The target was the bacterial lipopolysaccharide-assembly protein: MMRREKMPSGTAEKTTPKGQREHRPLRIDWPLMGTVLLTLLLSGCGYSFSGMSKSAYPSTQSVFVDTFTNRTSEANLDIIIRAAFSNEIVQNGHFKLVSSRGEADAIFRGTILSLQVAPLAYKAGSLSAEDRITVTLELFFEERVNGRTLWTNGSFIGTGDYRVTAVGATEANRKNSLIKLAGDAAEKAYRLMMSDF

The starting nanobody, numbered sequentially rather than by an antibody scheme, was: EVQLLESGGGEVQPGGSLRLSCAASGFTFSTAIMSWYRQAPGKQREWVSVINHRGRTKYAESVKGRFTISRDNAKNTLYLQMSSLRAEDTAVYYCVRHGGMSFYGEPSPNDYWGQGTLVTVKP

Backbone model:
């Protein structure tokens, strides 16, 4: 018992068998430490590179997001959707977003074909507790100069859910759901487009 | 009033071939992403193949090299040419028009599904 506990102060240092690591590590351990740190750094950086390496559209560097045609009765949905696609392009950083059609290699445009609202969940008495918005988009990605279609999806559907509560709160919930729906649709449509699909 | 009507299913011997067809209407077929899914007895629906607006295709690993998806935009028809059929290919095959959220492998609530056509590969 006493001989095992007779290693004071050195217990923590003794758990490091290389207590005089600098005597020997100066030649070996320093290079190993540097290699491990560089390896960890490279591993972290490698993940970001694989997501940004090549475009399905190698001749396209700049994009203009045009106004959306709104065929629905939902005011400002065209602004919300256009903002969502513009933001997605900026966040991904693959294309340069430009402010005019004439500056762009390609045009992203679309039509909001429909918006439908249906009950998703009910409270007592057949009253809706939660509604689902369903928005149908027609999307085009086109070369500016010749109008050639680079990518299209004629029936892109986004959904959003919101709680049905008091009138004022329901309107806010609905608007927030439309903003989230637009962001989600933009992210997923962009991912399809960038995979050339 | 989207409609997808599958046909061409039936019984076939192992190693045999079938061609499935899907007649589409009620939407602009030429700009739609179209897929085949299948459902074996007692199993969940699984993705088989997808084709985009310009004819680019992808396949589930289990069917690569044996199945070929194609489309005829003039006839609004989707096809699945199946060859080297195996017992595990026995399923109801569904034509699907994607609602934009579907990557191959996960169906979306907004996808439109045909009624299906049965393919039986005899043991």
């Amino acid at each position: 018992m006493m001989r095992r506990e007779k290693m004071p102060s050195g217990t923590a240092e003794k758990t490091t068998p290389k207590g005089q690591r600098e005597h020997r590590p100066l030649r070996i351990d320093w290079p190993l430490m540097g290699t491990v740190l560089l390896t960890l750094l490279l591993s972290g950086c490698g993940y970001s590179f694989s997501g940004m390496s090549k475009s399905a559209y190698p001749s396209t560097q700049s994009v203009f997001v045009d106004t959306f045609t709104n065929r629905t009765s939902e005011a400002n949905l065209d602004i919300i959707i256009r903002a969502a696609f513009s933001n997605e392009i900026v966040q991904n950083g693959h294309f340069k977003l430009v402010s005019s059609r004439g500056e762009a290699d390609a045009i992203f445009r679309g039509t909001i074909l429909s918006l439908q609202v249906a009950p998703l969940a009910y409270k007592a008495g057949s009253l809706s507790a939660e509604d689902r918005i369903t928005v149908t988009l027609e999307l085009f990605f086109e070369e500016r100069v010749n109008g050639r279609t680079l990518w299209t999806n004629g029936s892109f559907i986004g959904t959003g859910d919101y709680r049905v509560t008091a009138v004022g709160a329901t309107e806010a919930n609905r608007k927030n759901s439309l903003i989230k729906l637009a962001g989600d649709a933009a992210e997923k449509a962009y991912r399809l487009m960038m995979s050339d699909f | 009033e989207v409609q997808l009507l599958e046909s061409g299913g039936g019984e076939v011997q192992p190693g045999g071939s079938l061609r499935l067809s899907c007649a589409a209407s009620g939407f602009t077929f030429s700009t739609a992403i179209m897929s085949w899914y299948r459902q074996a007895p007692g199993k969940q629906r699984e993705w088989v193949s997808v084709i985009n607006h310009r004819g680019r295709t992808k396949y589930a690993e289990s069917v690569k090299g044996r199945f070929t998806i194609s489309r005829d935009n003039a006839k609004n028809t989707l096809y699945l040419q199946m060859s080297s059929l195996r017992a595990e290919d026995t399923a109801v095959y569904y034509c699907v028009r994607h609602g934009g959220m579907s990557f191959y492998g996960e169906p979306s609530p907004n996808d439109y599904w045909g009624q299906g056509t049965l393919v039986t590969v005899k043991p």

Every structure and binding outcome here was computed, and none was measured.

## Round 1: T31D+F103G

Upon T31D+F103G, the complex was predicted to form far less readily. In the binder's CDR1, T31 had rested against target T152 and shared a backbone hydrogen bond with G154, while F103 in CDR3 had covered target L192. The variant had no reliable placement, so the loss could not be traced to either replacement. The starting design remained the incumbent.

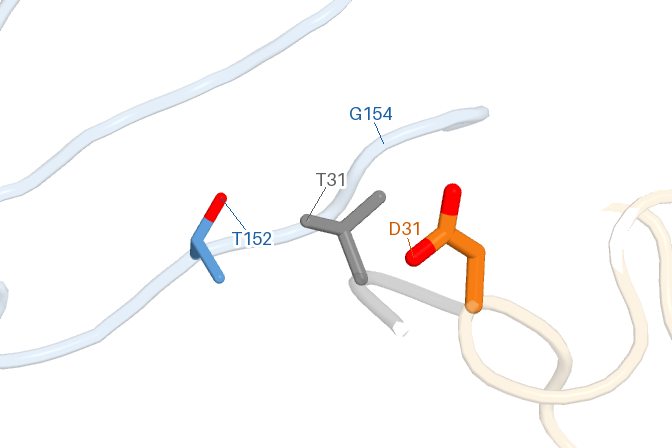
T31D near target T152 and G154, with the old side chain gray, the new one orange and target residues blue. Each close-up shows one of several predicted models, with close polar atoms joined by dashes; the text goes by what most predictions agree on, which may be fewer bonds.

## Round 2: N52D+F103H

The N52D+F103H variant was expected to bind far less strongly than the incumbent. N52, in CDR2, had hydrogen-bonded to the backbone of target D196 and leaned on F197. No dependable complex emerged. Aspartate beside the acidic D196 may have been repelled, although the histidine could also have contributed.

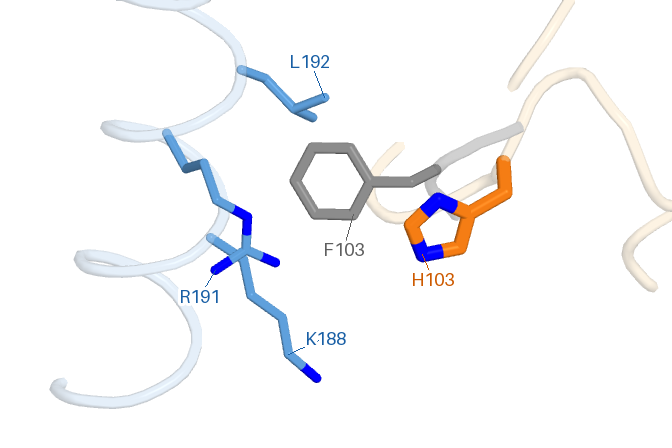
F103H with target K188, R191 and L192.

## Round 3: G100N

The G100N variant was modelled as a far worse binder than the incumbent. G100, in CDR3, had only grazed target S155, F156, I157 and L192, yet this single replacement left the binding arrangement unresolved. Glycine's tiny size or its backbone freedom probably mattered here.

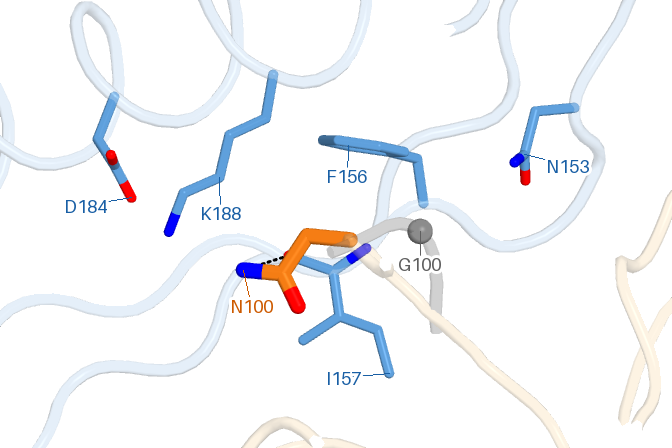
G100N among target N153, F156, I157, D184 and K188.

## Round 4: T31I+N110Q

With T31I+N110Q, the modelled complex formed far less readily. I31 lay against target G154 but lost threonine's backbone hydrogen bond there and its contact with T152. In CDR3, Q110 kept asparagine's contact with target I157 and added a hydrogen bond to T159. Elsewhere, binder N52 and M101 gained contacts, while H53 left target W151. The losses along the target's strand around T152 may have outweighed those gains.

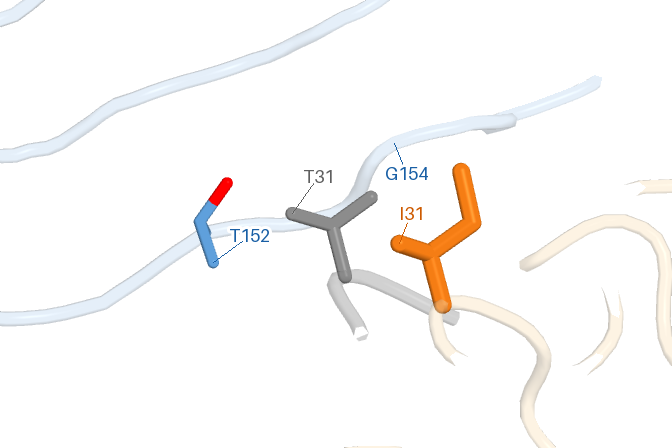
T31I beside target T152 and G154.

## Round 5: G100F+N110L

The G100F+N110L variant was predicted to bind far less strongly. It put a bulky ring at the glycine position and a leucine where N110 had met target I157. Its contacts could not be established, but the result fitted the idea that position 100 had little room for a side chain.

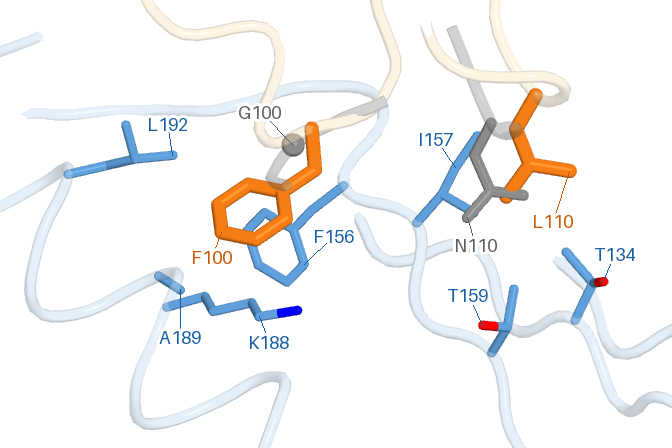
G100F+N110L with target residues including F156, I157, T159 and L192.

## Round 6: H53M

The H53M variant was, by prediction, a worse binder than the incumbent. In CDR2, histidine had contacted target W151 and T152 and hydrogen-bonded to the T152 backbone. Methionine kept only the packing against T152. Binder R54 gained a bond to the backbone of target D196, but T31 lost its bond to target G154 and R56 left target F197. The flexible side chain may have unsettled its neighbours.

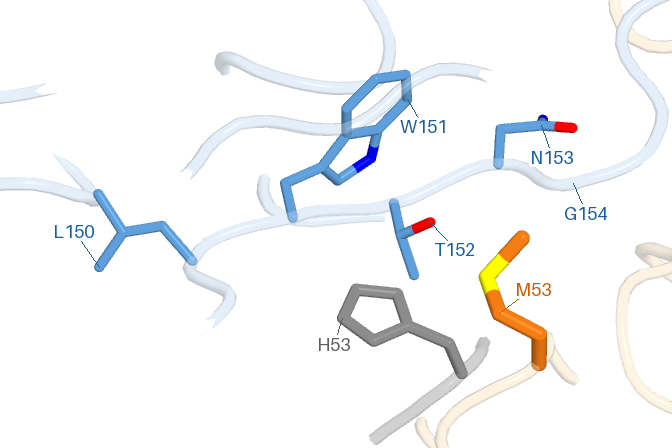
H53M along target L150 through G154.

## Round 7: R54E+T57L

Upon R54E+T57L, the computed complex formed far less readily. In CDR2, R54 had made a salt bridge with target D196 and a hydrogen bond to the L150 backbone, whereas T57 had merely brushed target F197. The variant could not be positioned with confidence. Repulsion between the new glutamate and D196 was plausible, but that replacement was never tried alone.

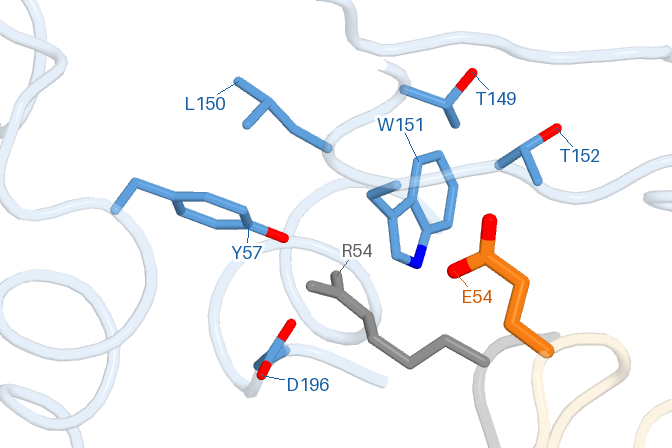
R54E near target T149, L150, W151 and D196.

## Round 8: T31H+V50L

The T31H+V50L variant was expected to bind far more weakly. Both replacements enlarged side chains already touching the target, T31 at target T152 and V50, in CDR2, at target F197. Crowding was one possible explanation, though there was no trustworthy structure to check it against.

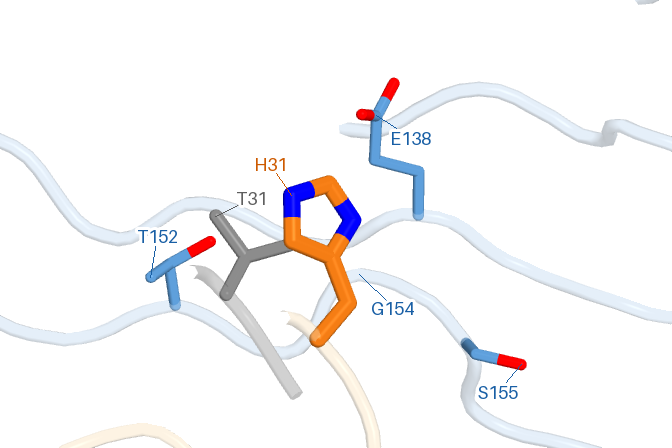
T31H with target E138, T152, G154 and S155.

## Round 9: I33V+S102G

The I33V+S102G variant was a better predicted binder and became the incumbent. In CDR1, I33 had pressed against target F197, while the shorter valine only skimmed F197 and N153. Position 102, in CDR3, made no lasting target contact before or after. The contacts did not explain the gain, although glycine may have eased the loop's shape.

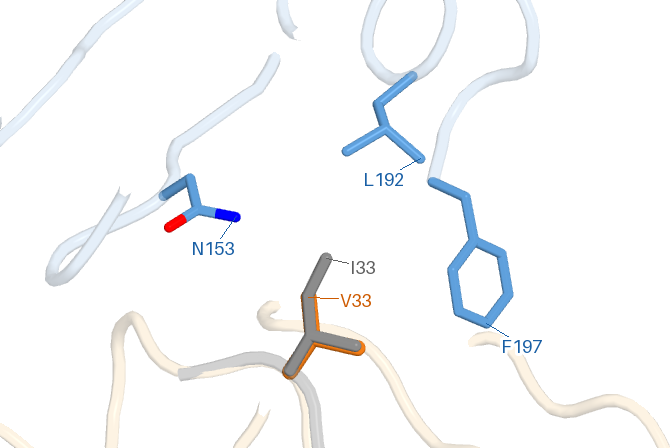
I33V near target N153, L192 and F197.

## Round 10: H98A+N110F

With H98A+N110F added to the new incumbent, the complex was predicted to form far less readily. H98, in CDR3, had hydrogen-bonded through its backbone to target S155, and N110 had rested on target I157. No credible arrangement emerged. Alanine could in principle have kept a backbone bond, so altered loop support or the bulk of phenylalanine may have been responsible.

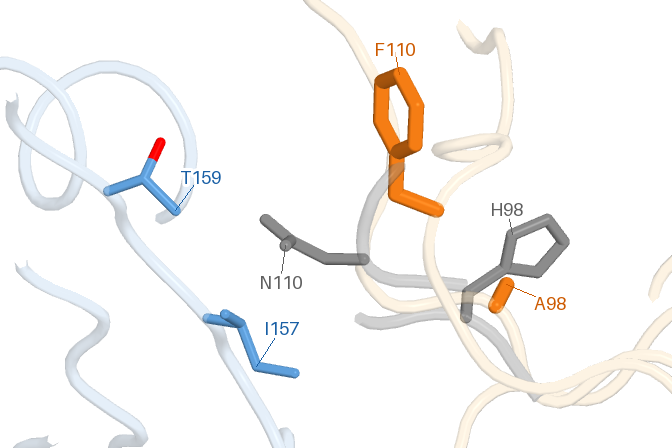
H98A+N110F laid onto the earlier design's pose, with target I157 and T159.

## Round 11: V33T+H98S

The V33T+H98S variant was computed to bind far less strongly. Threonine introduced a hydroxyl where valine had sat near target F197, and serine removed the ring from the residue beside target S155. Either might have disturbed local packing, but the variant's placement was too uncertain to tell.

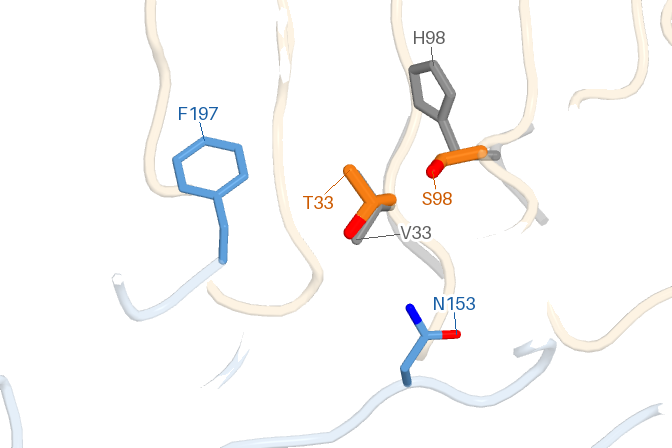
V33T+H98S with target N153 and F197.

## Round 12: Y104V

The Y104V variant was modelled as a better binder and was carried forward. At this CDR3 position, valine lay against target F197, as tyrosine had. Binder R54 lost its hydrogen bond to target L150, and F103 left target L192, so the contacts alone did not account for the improvement. A compact hydrophobic side chain may simply have fitted more comfortably beside F197.

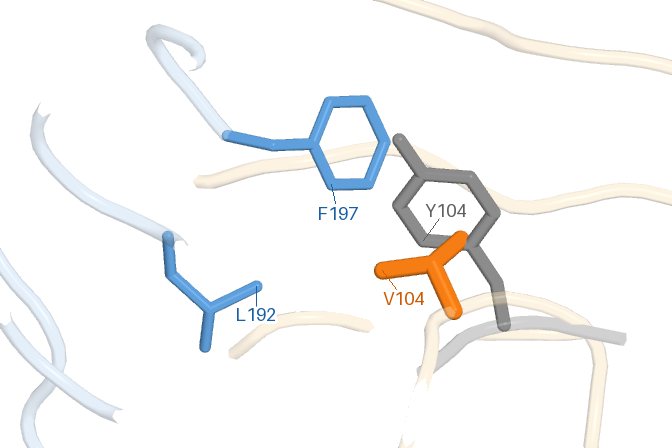
Y104V beside target L192 and F197.

## Round 13: H53P+F103D

Upon H53P+F103D, the predicted complex formed more readily, and this variant became the incumbent. Proline kept the contact with target T152 but gave up W151. F103 had by then been resting on target R191, whereas aspartate found no steady partner. Meanwhile, binder R54 regained its hydrogen bond to the backbone of target L150 and also packed against it. Proline may have stiffened CDR2 in a way that methionine could not, though its effect was not separated from that of F103D.

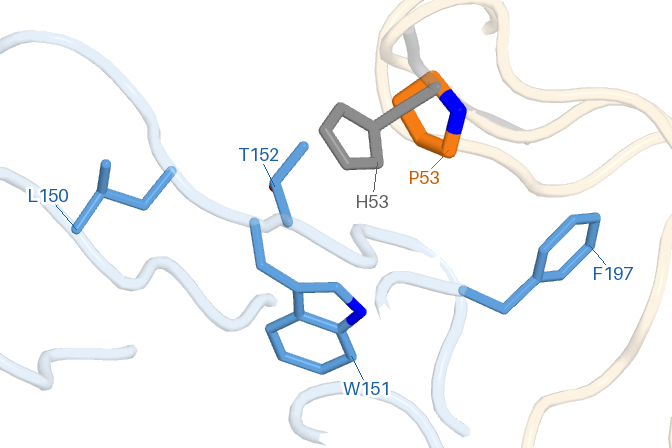
H53P with target L150, W151, T152 and F197.

## Round 14: T31Q+G99V

The T31Q+G99V variant was expected to bind far less strongly. T31 had nestled against target F140 and T152 and hydrogen-bonded to the G154 backbone through both its backbone and its side chain. Glutamine merely leaned on G154. In CDR3, V99 likewise traded glycine's backbone hydrogen bond with target I157 for packing, and binder P53 lost touch with target T152. The larger side chains may have held the two backbones apart.

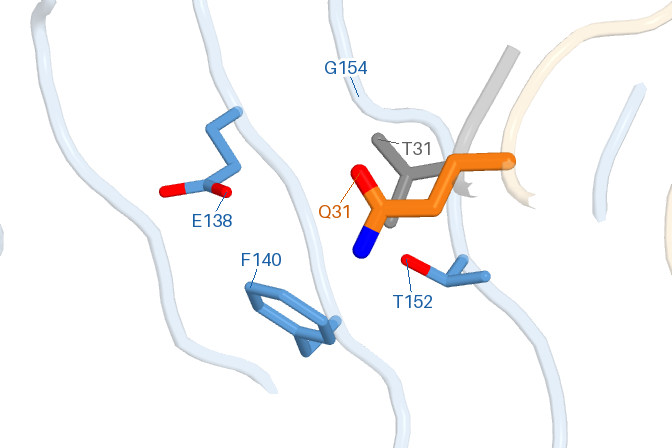
T31Q near target E138, F140, T152 and G154.

## Round 15: R54L+H98L

The R54L+H98L variant was predicted to be about as good a binder as the incumbent, which stayed in place. L54 still lay against target L150 but lost the hydrogen bond there and the salt bridge with D196. It also removed a positive charge close to target R148. L98, like the histidine in this incumbent, only grazed target S155. Binder G102 gained a hydrogen bond to target K188, while T31 lost its side-chain bond to target G154, so gains and losses may have cancelled.

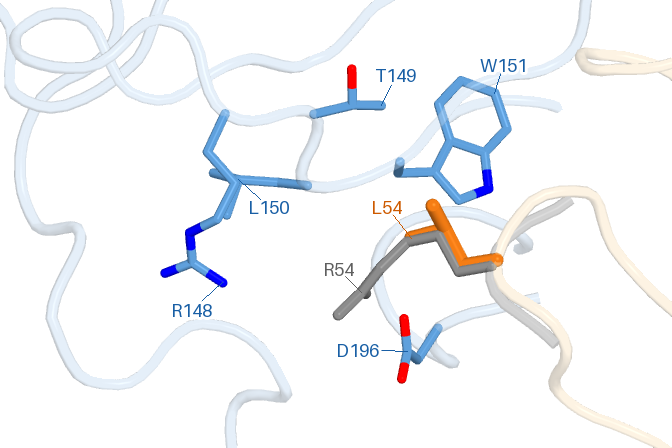
R54L among target R148, T149, L150, W151 and D196.

## The overall best design

The best design came from round 13, carried I33V+H53P+S102G+F103D+Y104V, and was predicted to bind far better than the start: EVQLLESGGGEVQPGGSLRLSCAASGFTFSTAVMSWYRQAPGKQREWVSVINPRGRTKYAESVKGRFTISRDNAKNTLYLQMSSLRAEDTAVYYCVRHGGMGDVGEPSPNDYWGQGTLVTVKP

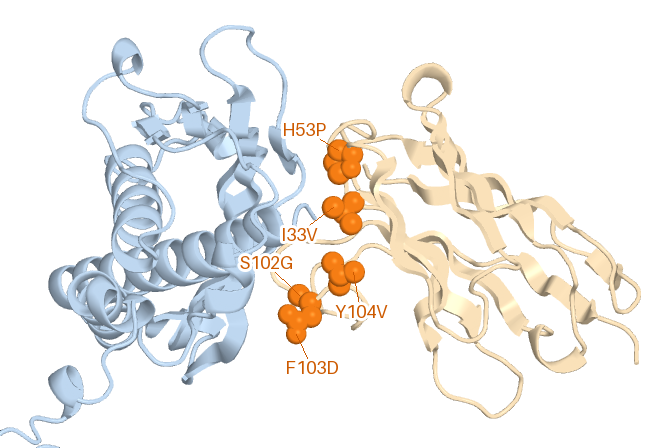
The whole final complex, with the target pale blue, the binder pale orange and side chains that differ from the start as orange spheres.

So what did this target want? The predictions favored a close approach to its exposed backbone, with binder T31 bonded to target G154 and binder G99 to target I157. They favored keeping threonine at 31 and glycine at 99 and 100. Every variant that changed one of these fared far worse, although only position 100 was tested alone. Nearby, binder M101 laid a long hydrophobic side chain across target F156, G158, D184, A185 and K188, while N110 met target I157 and R97 met target S155.

The other anchor was target F197, surrounded by binder V33, V50, N52, R56, K58 and V104. The favored design had compact hydrophobic side chains at 33, 50 and 104, with hydrogen-bond donors at 52 and 56 reaching the backbone of target D196. Proline at 53 sat against target T152, and either arginine or leucine at 54 could cover target L150. Position 103 needed no aromatic ring.

On the evidence of paired replacements, the predictions argued against acidic residues at 52 or 54, near target D196, and against larger side chains at 50 or 110. Above all, they favored preserving the hydrogen bonds between the two backbones over adding bulk.